Designing a minibinder against a Bacillus IrrE-like protein

The target was the IrrE N-terminal-like domain-containing protein from the Bacillus cereus group.

Target sequence: MKTTIYEKPNYSLAQRCAYQTIFESELTTLPINFRKIERCFPNLKIRTFSWMAKTHNMSFKEVCKWARSEEGCCWYRESDNTYIILYNEKIGSPQRIRWTIAHELGHFILKHNQRSNKKVISRGPLSDSEYEIFEKEANCFARNLLVPIPIFSKILTEVSTINLFDIGEICDISYEAAEYIINHLNNIQHKGLCIHSLYPQIAIPFEEYIEKLIYELKSYIP

Starting binder sequence: MEYDVKPKKDGKDFDLRLKVKIFTNGKIRKALFKHLLKILEFNGAGIKVRVEKDGDKAVIFIDMDVNEKEKKEIIKASKAFAEVYNGSIEYEVS

Modelled complex:
Amino acid sequence: MKTTIYEKPNYSLAQRCAYQTIFESELTTLPINFRKIERCFPNLKIRTFSWMAKTHNMSFKEVCKWARSEEGCCWYRESDNTYIILYNEKIGSPQRIRWTIAHELGHFILKHNQRSNKKVISRGPLSDSEYEIFEKEANCFARNLLVPIPIFSKILTEVSTINLFDIGEICDISYEAAEYIINHLNNIQHKGLCIHSLYPQIAIPFEEYIEKLIYELKSYIP
Amino acid sequence: MEYDVKPKKDGKDFDLRLKVKIFTNGKIRKALFKHLLKILEFNGAGIKVRVEKDGDKAVIFIDMDVNEKEKKEIIKASKAFAEVYNGSIEYEVS
């Protein structure tokens, strides 16, 4: 089946949308504050699986079956034209939950429900190729939202290296996710790509935070 | 230099004494060291921490009461910390 010859993931759009989301939400610090993002989109709600279960008189297992996911989903509620990001608050670490929310937010921002004409973004309703493309786009969005390259580019001009513990603490993500992101950042720098030029303006509201962070990163025990 | 670490656990049920040496190369950043101390704080009792420096090298001495579960967590954290500084660990249990 020639599933990829007509569509490919739009990584450039996913990255731009992540940075636009940061800018429009008026974020000034890390880790990313999902409540500030939610407040900037009147048709967006971020809710737990427990909320879904209670509100619709479902068991937790029934919510997971409905969502076709143990972790989360992006649901278009047609009755009031609202997008609800649902996440399983009982599975994984807080950091894994943050990744899940960012991933589902990618589906919302990138308009995957609209592009597919599906109410719930999951493997079952989508074809295998469509699902794969949307997942890659949502993952790219999540990476760029949680670890915004322009902000770390400024930090790297003052601090020669940032390790996985730094990224994990700063962005409140798992060390496994931080390791993946560090490898990605190192690959970009090795290829000589200037990531400073990609949306440098999103770092301006973060300047005070970045100065404080750099000061802390340069502090050593006596 | 010695560091006072206030444990989060009372340690009544801890039956092992874990001693760890973390050998490091390069200056130890305050943020990472505080992260290590927080891990100790949540995982053991009777915690003693001392750092001895020699130029760019240092040895962190950790001595604490633990059970088997906490022992594994402290060793894992110590190895991860040492790896950041291109170093190693040694430990003994009694």

Every structure and binding outcome here was predicted by computer, and none was measured.

1. The first round made I28V/V84L, shortening a side chain in a binder loop and lengthening one in helix 2. The starting design, our first reference, had no reliable pose, so neither old residue could be assigned contacts. The modelled interface deteriorated. The variant could not be placed reliably either, which left no structural explanation.

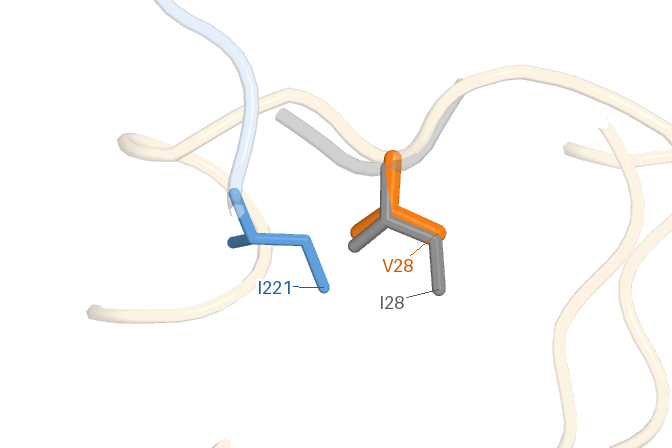
I28V is shown beside target I221, with the old side chain gray, the new one orange and the target blue. Dashes in these pictures mark polar contacts in a single prediction; the text counts only contacts that most of the models share.

2. Next came K72Q/A80L, both in helix 2, with the partners of the old residues still unknown. Computed binding went up, and this design became the reference. L80 lay against target Y175, while Q72 had no consistent partner. The larger hydrophobic side chain may have helped seat the helix on that aromatic ring, although the edits were not tested separately.

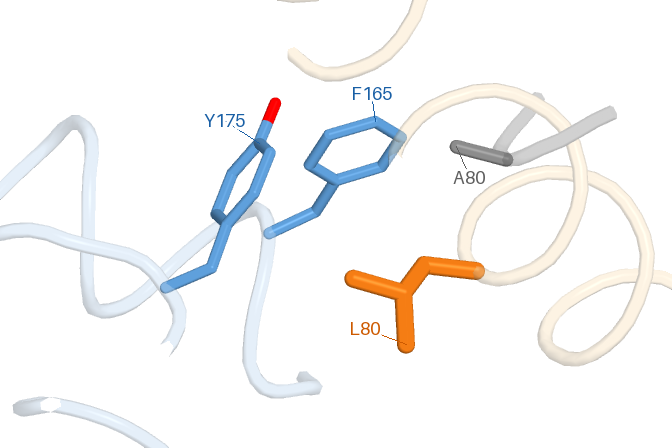
A80L is shown with target F165 and Y175.

3. R29A/A31T changed the loop and the start of helix 1. R29 had rested against target V159 and Y220, formed a salt bridge with D166, and hydrogen-bonded to T161 and the backbones of T161 and L217. A31 had only grazed target L217. The pair was predicted to be very harmful and was dropped. No dependable pose remained, plausibly because alanine could not sustain the arginine's polar network, though the threonine may have contributed.

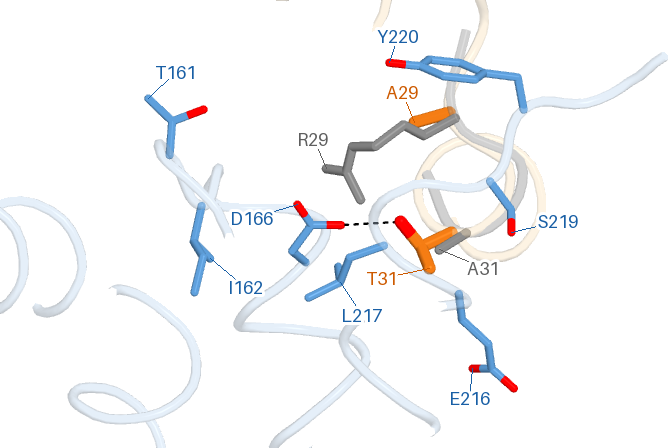
R29A/A31T appears with target T161, I162, D166, E216, L217, S219 and Y220.

4. H35Y/A77V placed an edit in each helix. H35 had touched target F165 and E169, and A77 had touched target F165 and Y175. The modelled interface improved greatly, and both edits entered the reference. Y35 lay against target F165, G168, E169 and Y175 and hydrogen-bonded to the backbones of I173 and Y175, while V77 kept the alanine's partners. Binder K34 and K38 gained salt bridges to target E169 and D172, respectively, and binder I39 lost contact with target F165. The tyrosine's reach to the backbone probably mattered, but valine may also have filled space better.

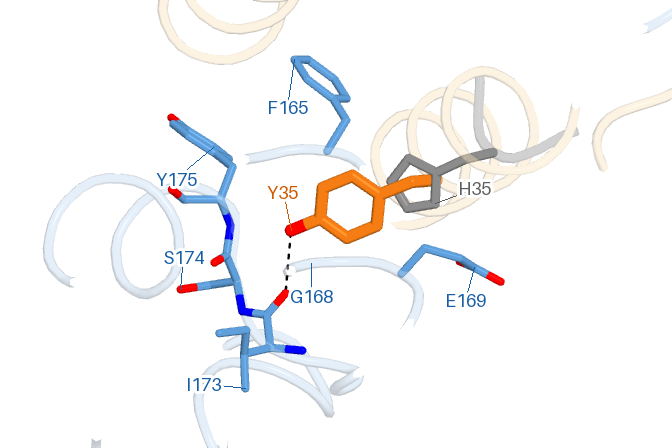
H35Y is shown among target F165, G168, E169, I173, S174 and Y175.

5. A31R/F42M altered opposite ends of helix 1. A31 had brushed target D166, E169 and L217, and F42 had leaned on target S93 and P94. Computed binding went down, so the reference stood. R31 formed salt bridges with target E169 and E216 and touched L213 and L217, but M42 found no stable contact. Binder K34 also lost target E169, and binder Y35 stopped packing against target Y175. Competition for that glutamate, or the loss of the phenyl ring, may have outweighed the new bridges.

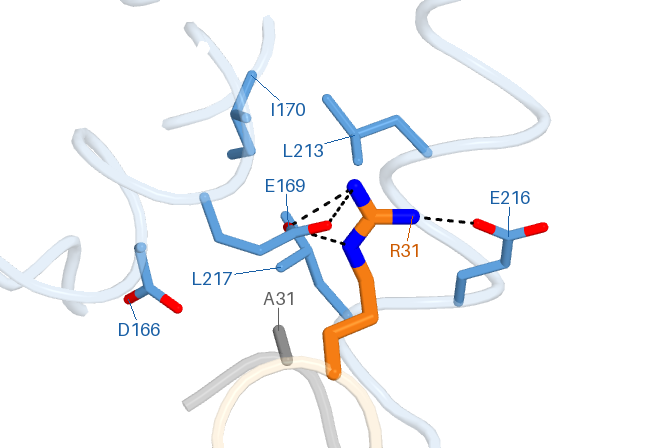
A31R appears with target D166, E169, I170, L213, E216 and L217.

6. I28N/F33L edited a loop residue and a helix 1 residue that both touched target I221, with I28 also bonding to it backbone to backbone. The pair was predicted to be harmful and was set aside. N28 and L33 kept the same contacts, so these did not explain the result. A polar or smaller side chain might have covered the target's isoleucine less well.

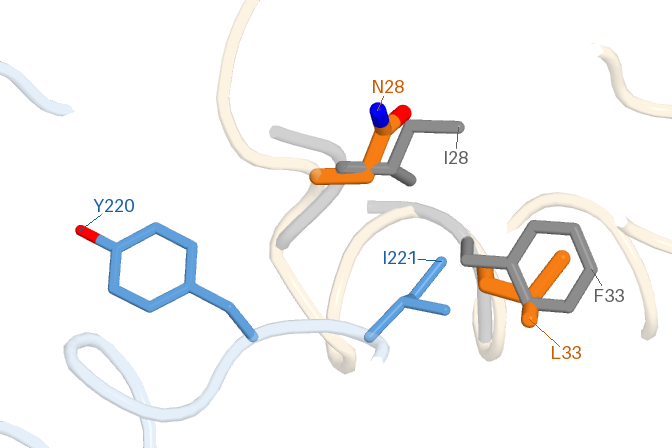
I28N/F33L is shown beside target Y220 and I221.

7. R29V/K53R paired the loop with strand 2. R29 had made a salt bridge with target D166, bonded to the L217 backbone and touched Y220. K53 had touched target P222 and bonded to its backbone. Computed binding went down sharply, and neither edit was kept. V29 had no lasting contact, R53 only skimmed target P222, and binder M1 lost that proline too. Removing the charged anchor at 29 was a likely cause, though the looser hold on the target's tail could have added to it.

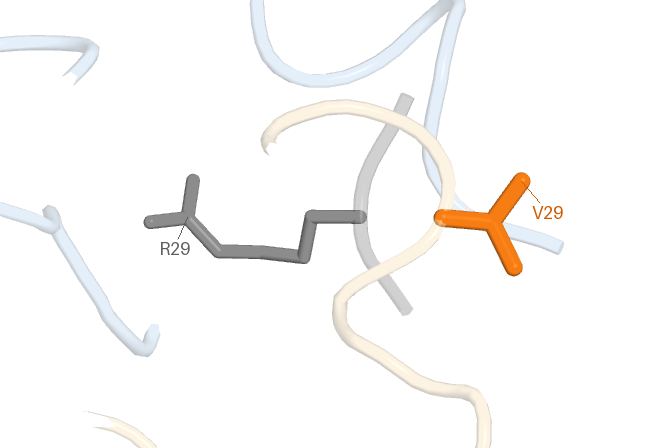
R29V is shown with the old binder laid onto the new pose and no target residue close enough to draw.

8. Y35F removed just the hydroxyl from the helix 1 tyrosine, which had lain against target F165, G168, E169 and Y175 and bonded to the backbones of I173 and Y175. The modelled interface deteriorated severely, and the reference kept Y35. The variant could no longer be placed with confidence. A ring alone was apparently not enough, probably because the hydroxyl at its tip tied the helix to the target's backbone.

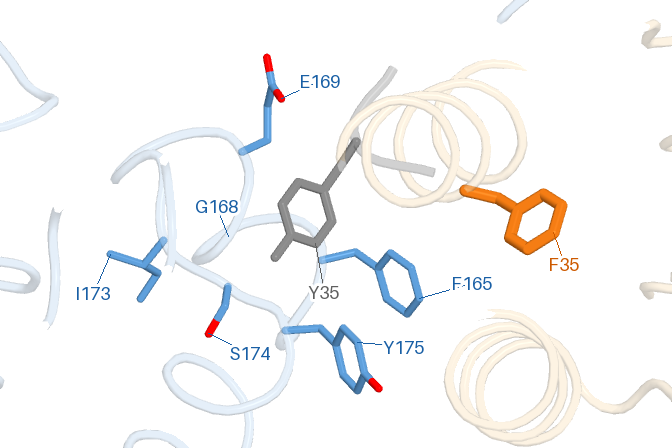
Y35F is shown with the variant laid onto the earlier design's pose, among target F165, G168, E169, I173, S174 and Y175.

9. I28W/R29S changed neighbours in the loop. I28 had held target I221 through packing and a backbone hydrogen bond, while R29 had engaged target D166, L217 and Y220. This combination was predicted to be highly harmful and was discarded. It gave no trustworthy pose. Serine lacks arginine's reach and charge, which fitted the earlier losses with alanine and valine, but the bulky tryptophan could also have disturbed the loop.

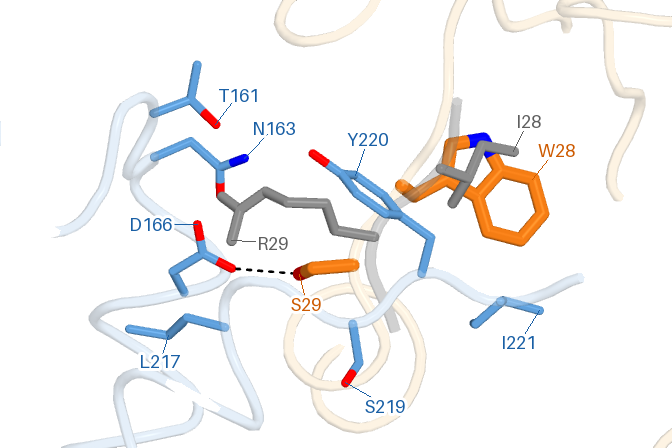
I28W/R29S appears with target T161, N163, D166, L217, S219, Y220 and I221.

10. K30Q removed a charge at the start of helix 1, where K30 had touched target Y220 and I221 and bonded backbone to backbone with S219. Computed binding was essentially unchanged, and the reference stayed. Q30 kept the backbone bond and packed against target S219 instead, while binder K53 stopped packing against target P222. The main chain seemed to matter more here than the positive charge.

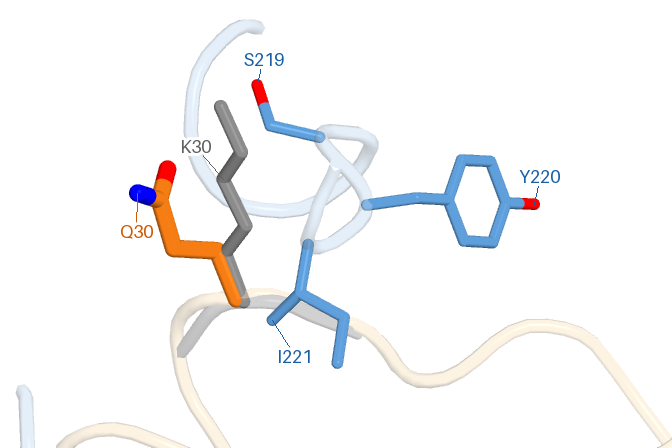
K30Q is shown beside target S219, Y220 and I221.

11. A31V/Y35F combined edits in helix 1. A31 had lightly touched target D166, E169 and L217, and Y35 had been seated by target F165 and bonded to the backbones of I173 and Y175. Computed binding went down steeply, and the pair was rejected. No reliable pose emerged. Because Y35F had done the same alone, the missing hydroxyl was probably explanation enough, and little could be learned about valine.

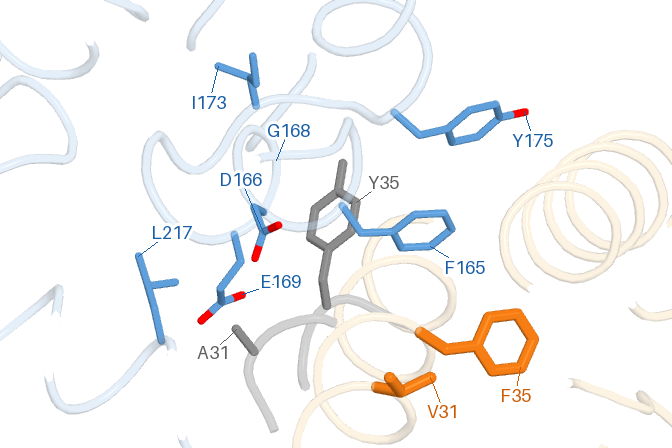
A31V/Y35F is shown with the variant laid onto the earlier design's pose, near target F165, D166, G168, E169, I173, Y175 and L217.

12. K30E/V51Y reversed a charge in helix 1 and enlarged a side chain in strand 2. Both old residues had touched target I221, and K30 had also engaged target Y220 and the S219 backbone. The modelled interface deteriorated, leaving the reference in place. E30 kept the backbone bond and touched target S219 and I221, and Y51 still met that isoleucine. The contacts offered no clear cause. A negative charge near an acidic target surface, or crowding by tyrosine, might have been responsible.

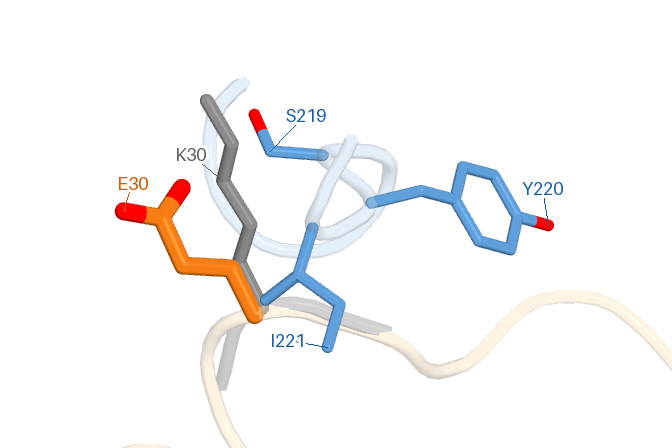
K30E appears with target S219, Y220 and I221.

13. A31I enlarged the helix 1 alanine that had only just reached target D166, E169 and L217. The edit was predicted to be harmless but offered no clear gain and was not adopted. I31 packed against target E169, E216 and L217, and binder R29 gained contacts, including a bond to the target's T161 backbone. Meanwhile binder K53 lost its bond to target P222, and binder L80 and V84 lost target L164 and F165, respectively. The gains and losses may have cancelled.

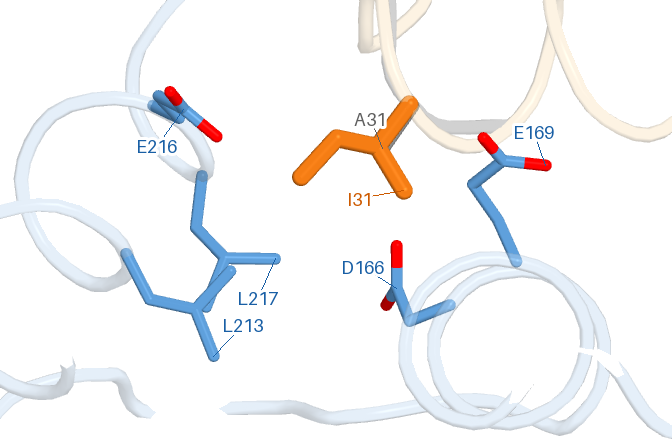
A31I is shown among target D166, E169, L213, E216 and L217.

14. Y35Q put a flexible amide in place of the tyrosine, which had combined packing with bonds to the target's I173 and Y175 backbones. The modelled interface deteriorated greatly, and tyrosine stayed. Q35 still touched target F165, G168 and E169 and bonded to I173, but neither packed against Y175 nor bonded to it. Taken with Y35F, this suggested that the site needed a broad ring and a hydrogen-bonding tip together.

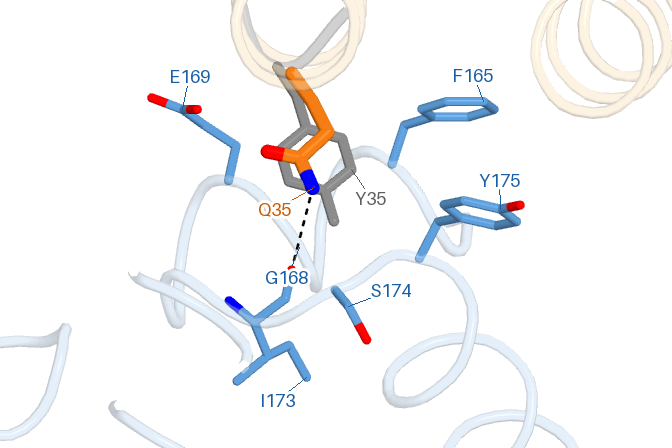
Y35Q appears with target F165, G168, E169, I173, S174 and Y175.

15. F42Y added a hydroxyl to the helix 1 ring that had rested on target S93 and P94. Computed binding held about level, and the reference kept F42. Y42 had the same partners, so the ring probably made the contact, with the hydroxyl adding little.

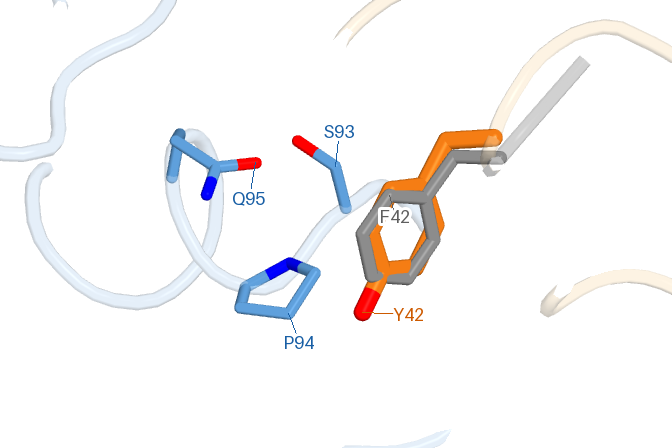
F42Y is shown beside target S93, P94 and Q95.

16. K38F put an aromatic ring in helix 1 where lysine had formed salt bridges with target E169 and D172. It was predicted to be very harmful and was not carried forward. F38 touched target Q95 instead. An uncharged ring cannot pair with carboxylates, so the lost charge complementarity was the likely cost.

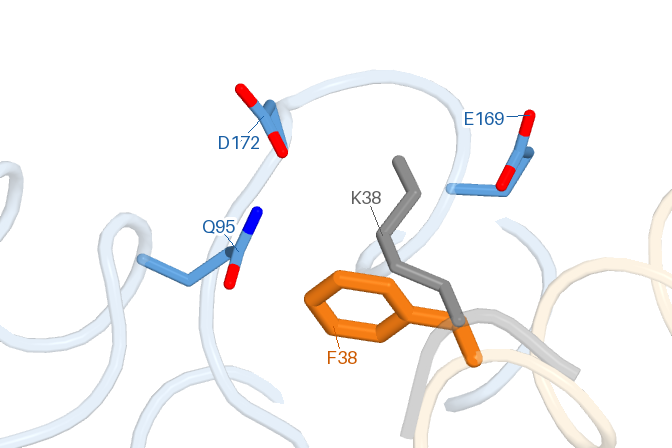
K38F appears with target Q95, E169 and D172.

17. L32A trimmed a helix 1 leucine that had lain against target F165. The modelled interface improved, making this design the reference. A32 still touched that ring. Binder R29 gained a bond to the target's T161 backbone and packing against L217, and binder V84 reached target L164, although binder K53 lost its bond to target P222. The smaller side chain may have let its neighbours settle closer to the target.

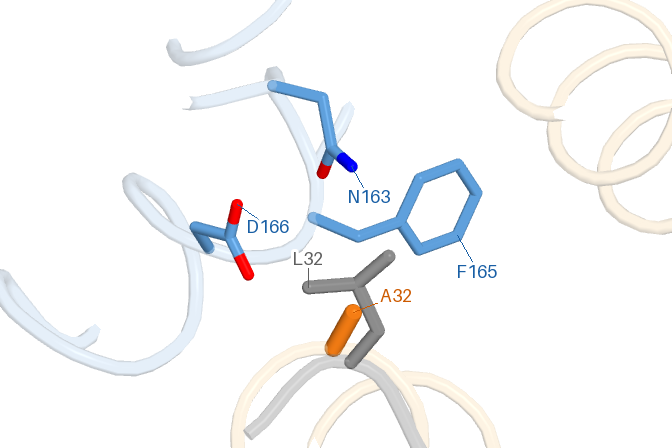
L32A is shown with target N163, F165 and D166.

18. K30N/L36Y edited helix 1 again. K30 had touched target S219, Y220 and I221 and bonded to the S219 backbone, whereas L36 had no regular partner. The pair was predicted to be harmless, with no clear benefit, and the reference was retained. N30 kept the lysine's contacts and added hydrogen bonds to target S219 and the backbones of Y220 and I221, and Y36 reached target F165. The extra bonds may have done little more than replace bonds to water.

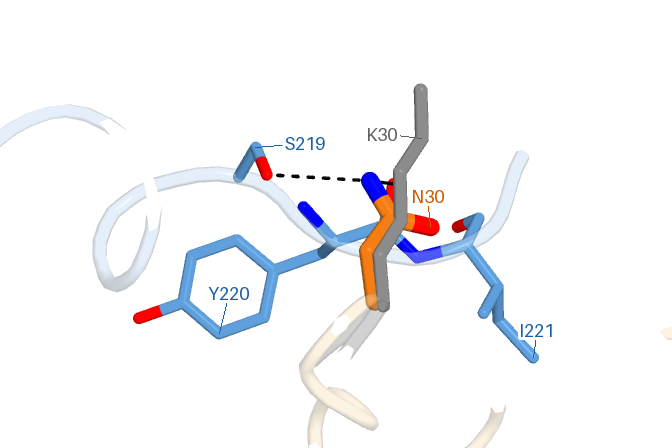
K30N appears beside target S219, Y220 and I221.

The best design overall came from round 17 and carried L32A/H35Y/K72Q/A77V/A80L. Its computed binding was far above that of the start, and its interface was predicted with confidence.

Final binder sequence: MEYDVKPKKDGKDFDLRLKVKIFTNGKIRKAAFKYLLKILEFNGAGIKVRVEKDGDKAVIFIDMDVNEKEKQEIIKVSKLFAEVYNGSIEYEVS

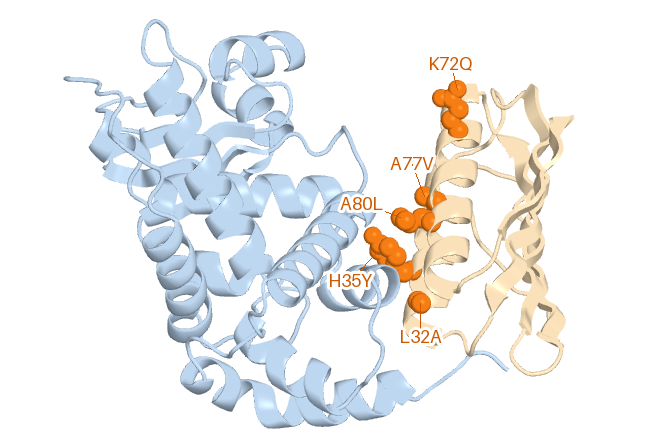
The whole final complex is shown with the target pale blue, the binder pale orange and the side chains that differ from the start as orange spheres.

The predictions favored a binder that covered target F165 and Y175 and bonded to the backbone nearby. The clearest preference was for tyrosine at binder position 35, where neither phenylalanine nor glutamine could substitute. Around it, the best model used a small alanine at 32 and the hydrophobic binder residues I39, V77, L80, F81 and V84, although the edits at 77 and 80 were never isolated.

Opposite the target's acidic residues, the predictions favored long, positive side chains. Binder K38 paired with target E169 and D172, binder K34 with target E169, and binder R29 with target D166. The evidence for K38 came from a single edit, while every replacement of R29 fared far worse but had a companion edit. The target's tail, from S219 to P222, was held by backbone bonds from binder positions 28 and 30, with the hydrophobic binder residues I28, F33 and V51 around target I221.

The models tolerated a neutral amide at binder position 30, isoleucine at 31 and tyrosine at 42. They argued against replacing Y35, removing the charge at 29 or 38, and assuming that a larger side chain or an added contact would raise predicted binding.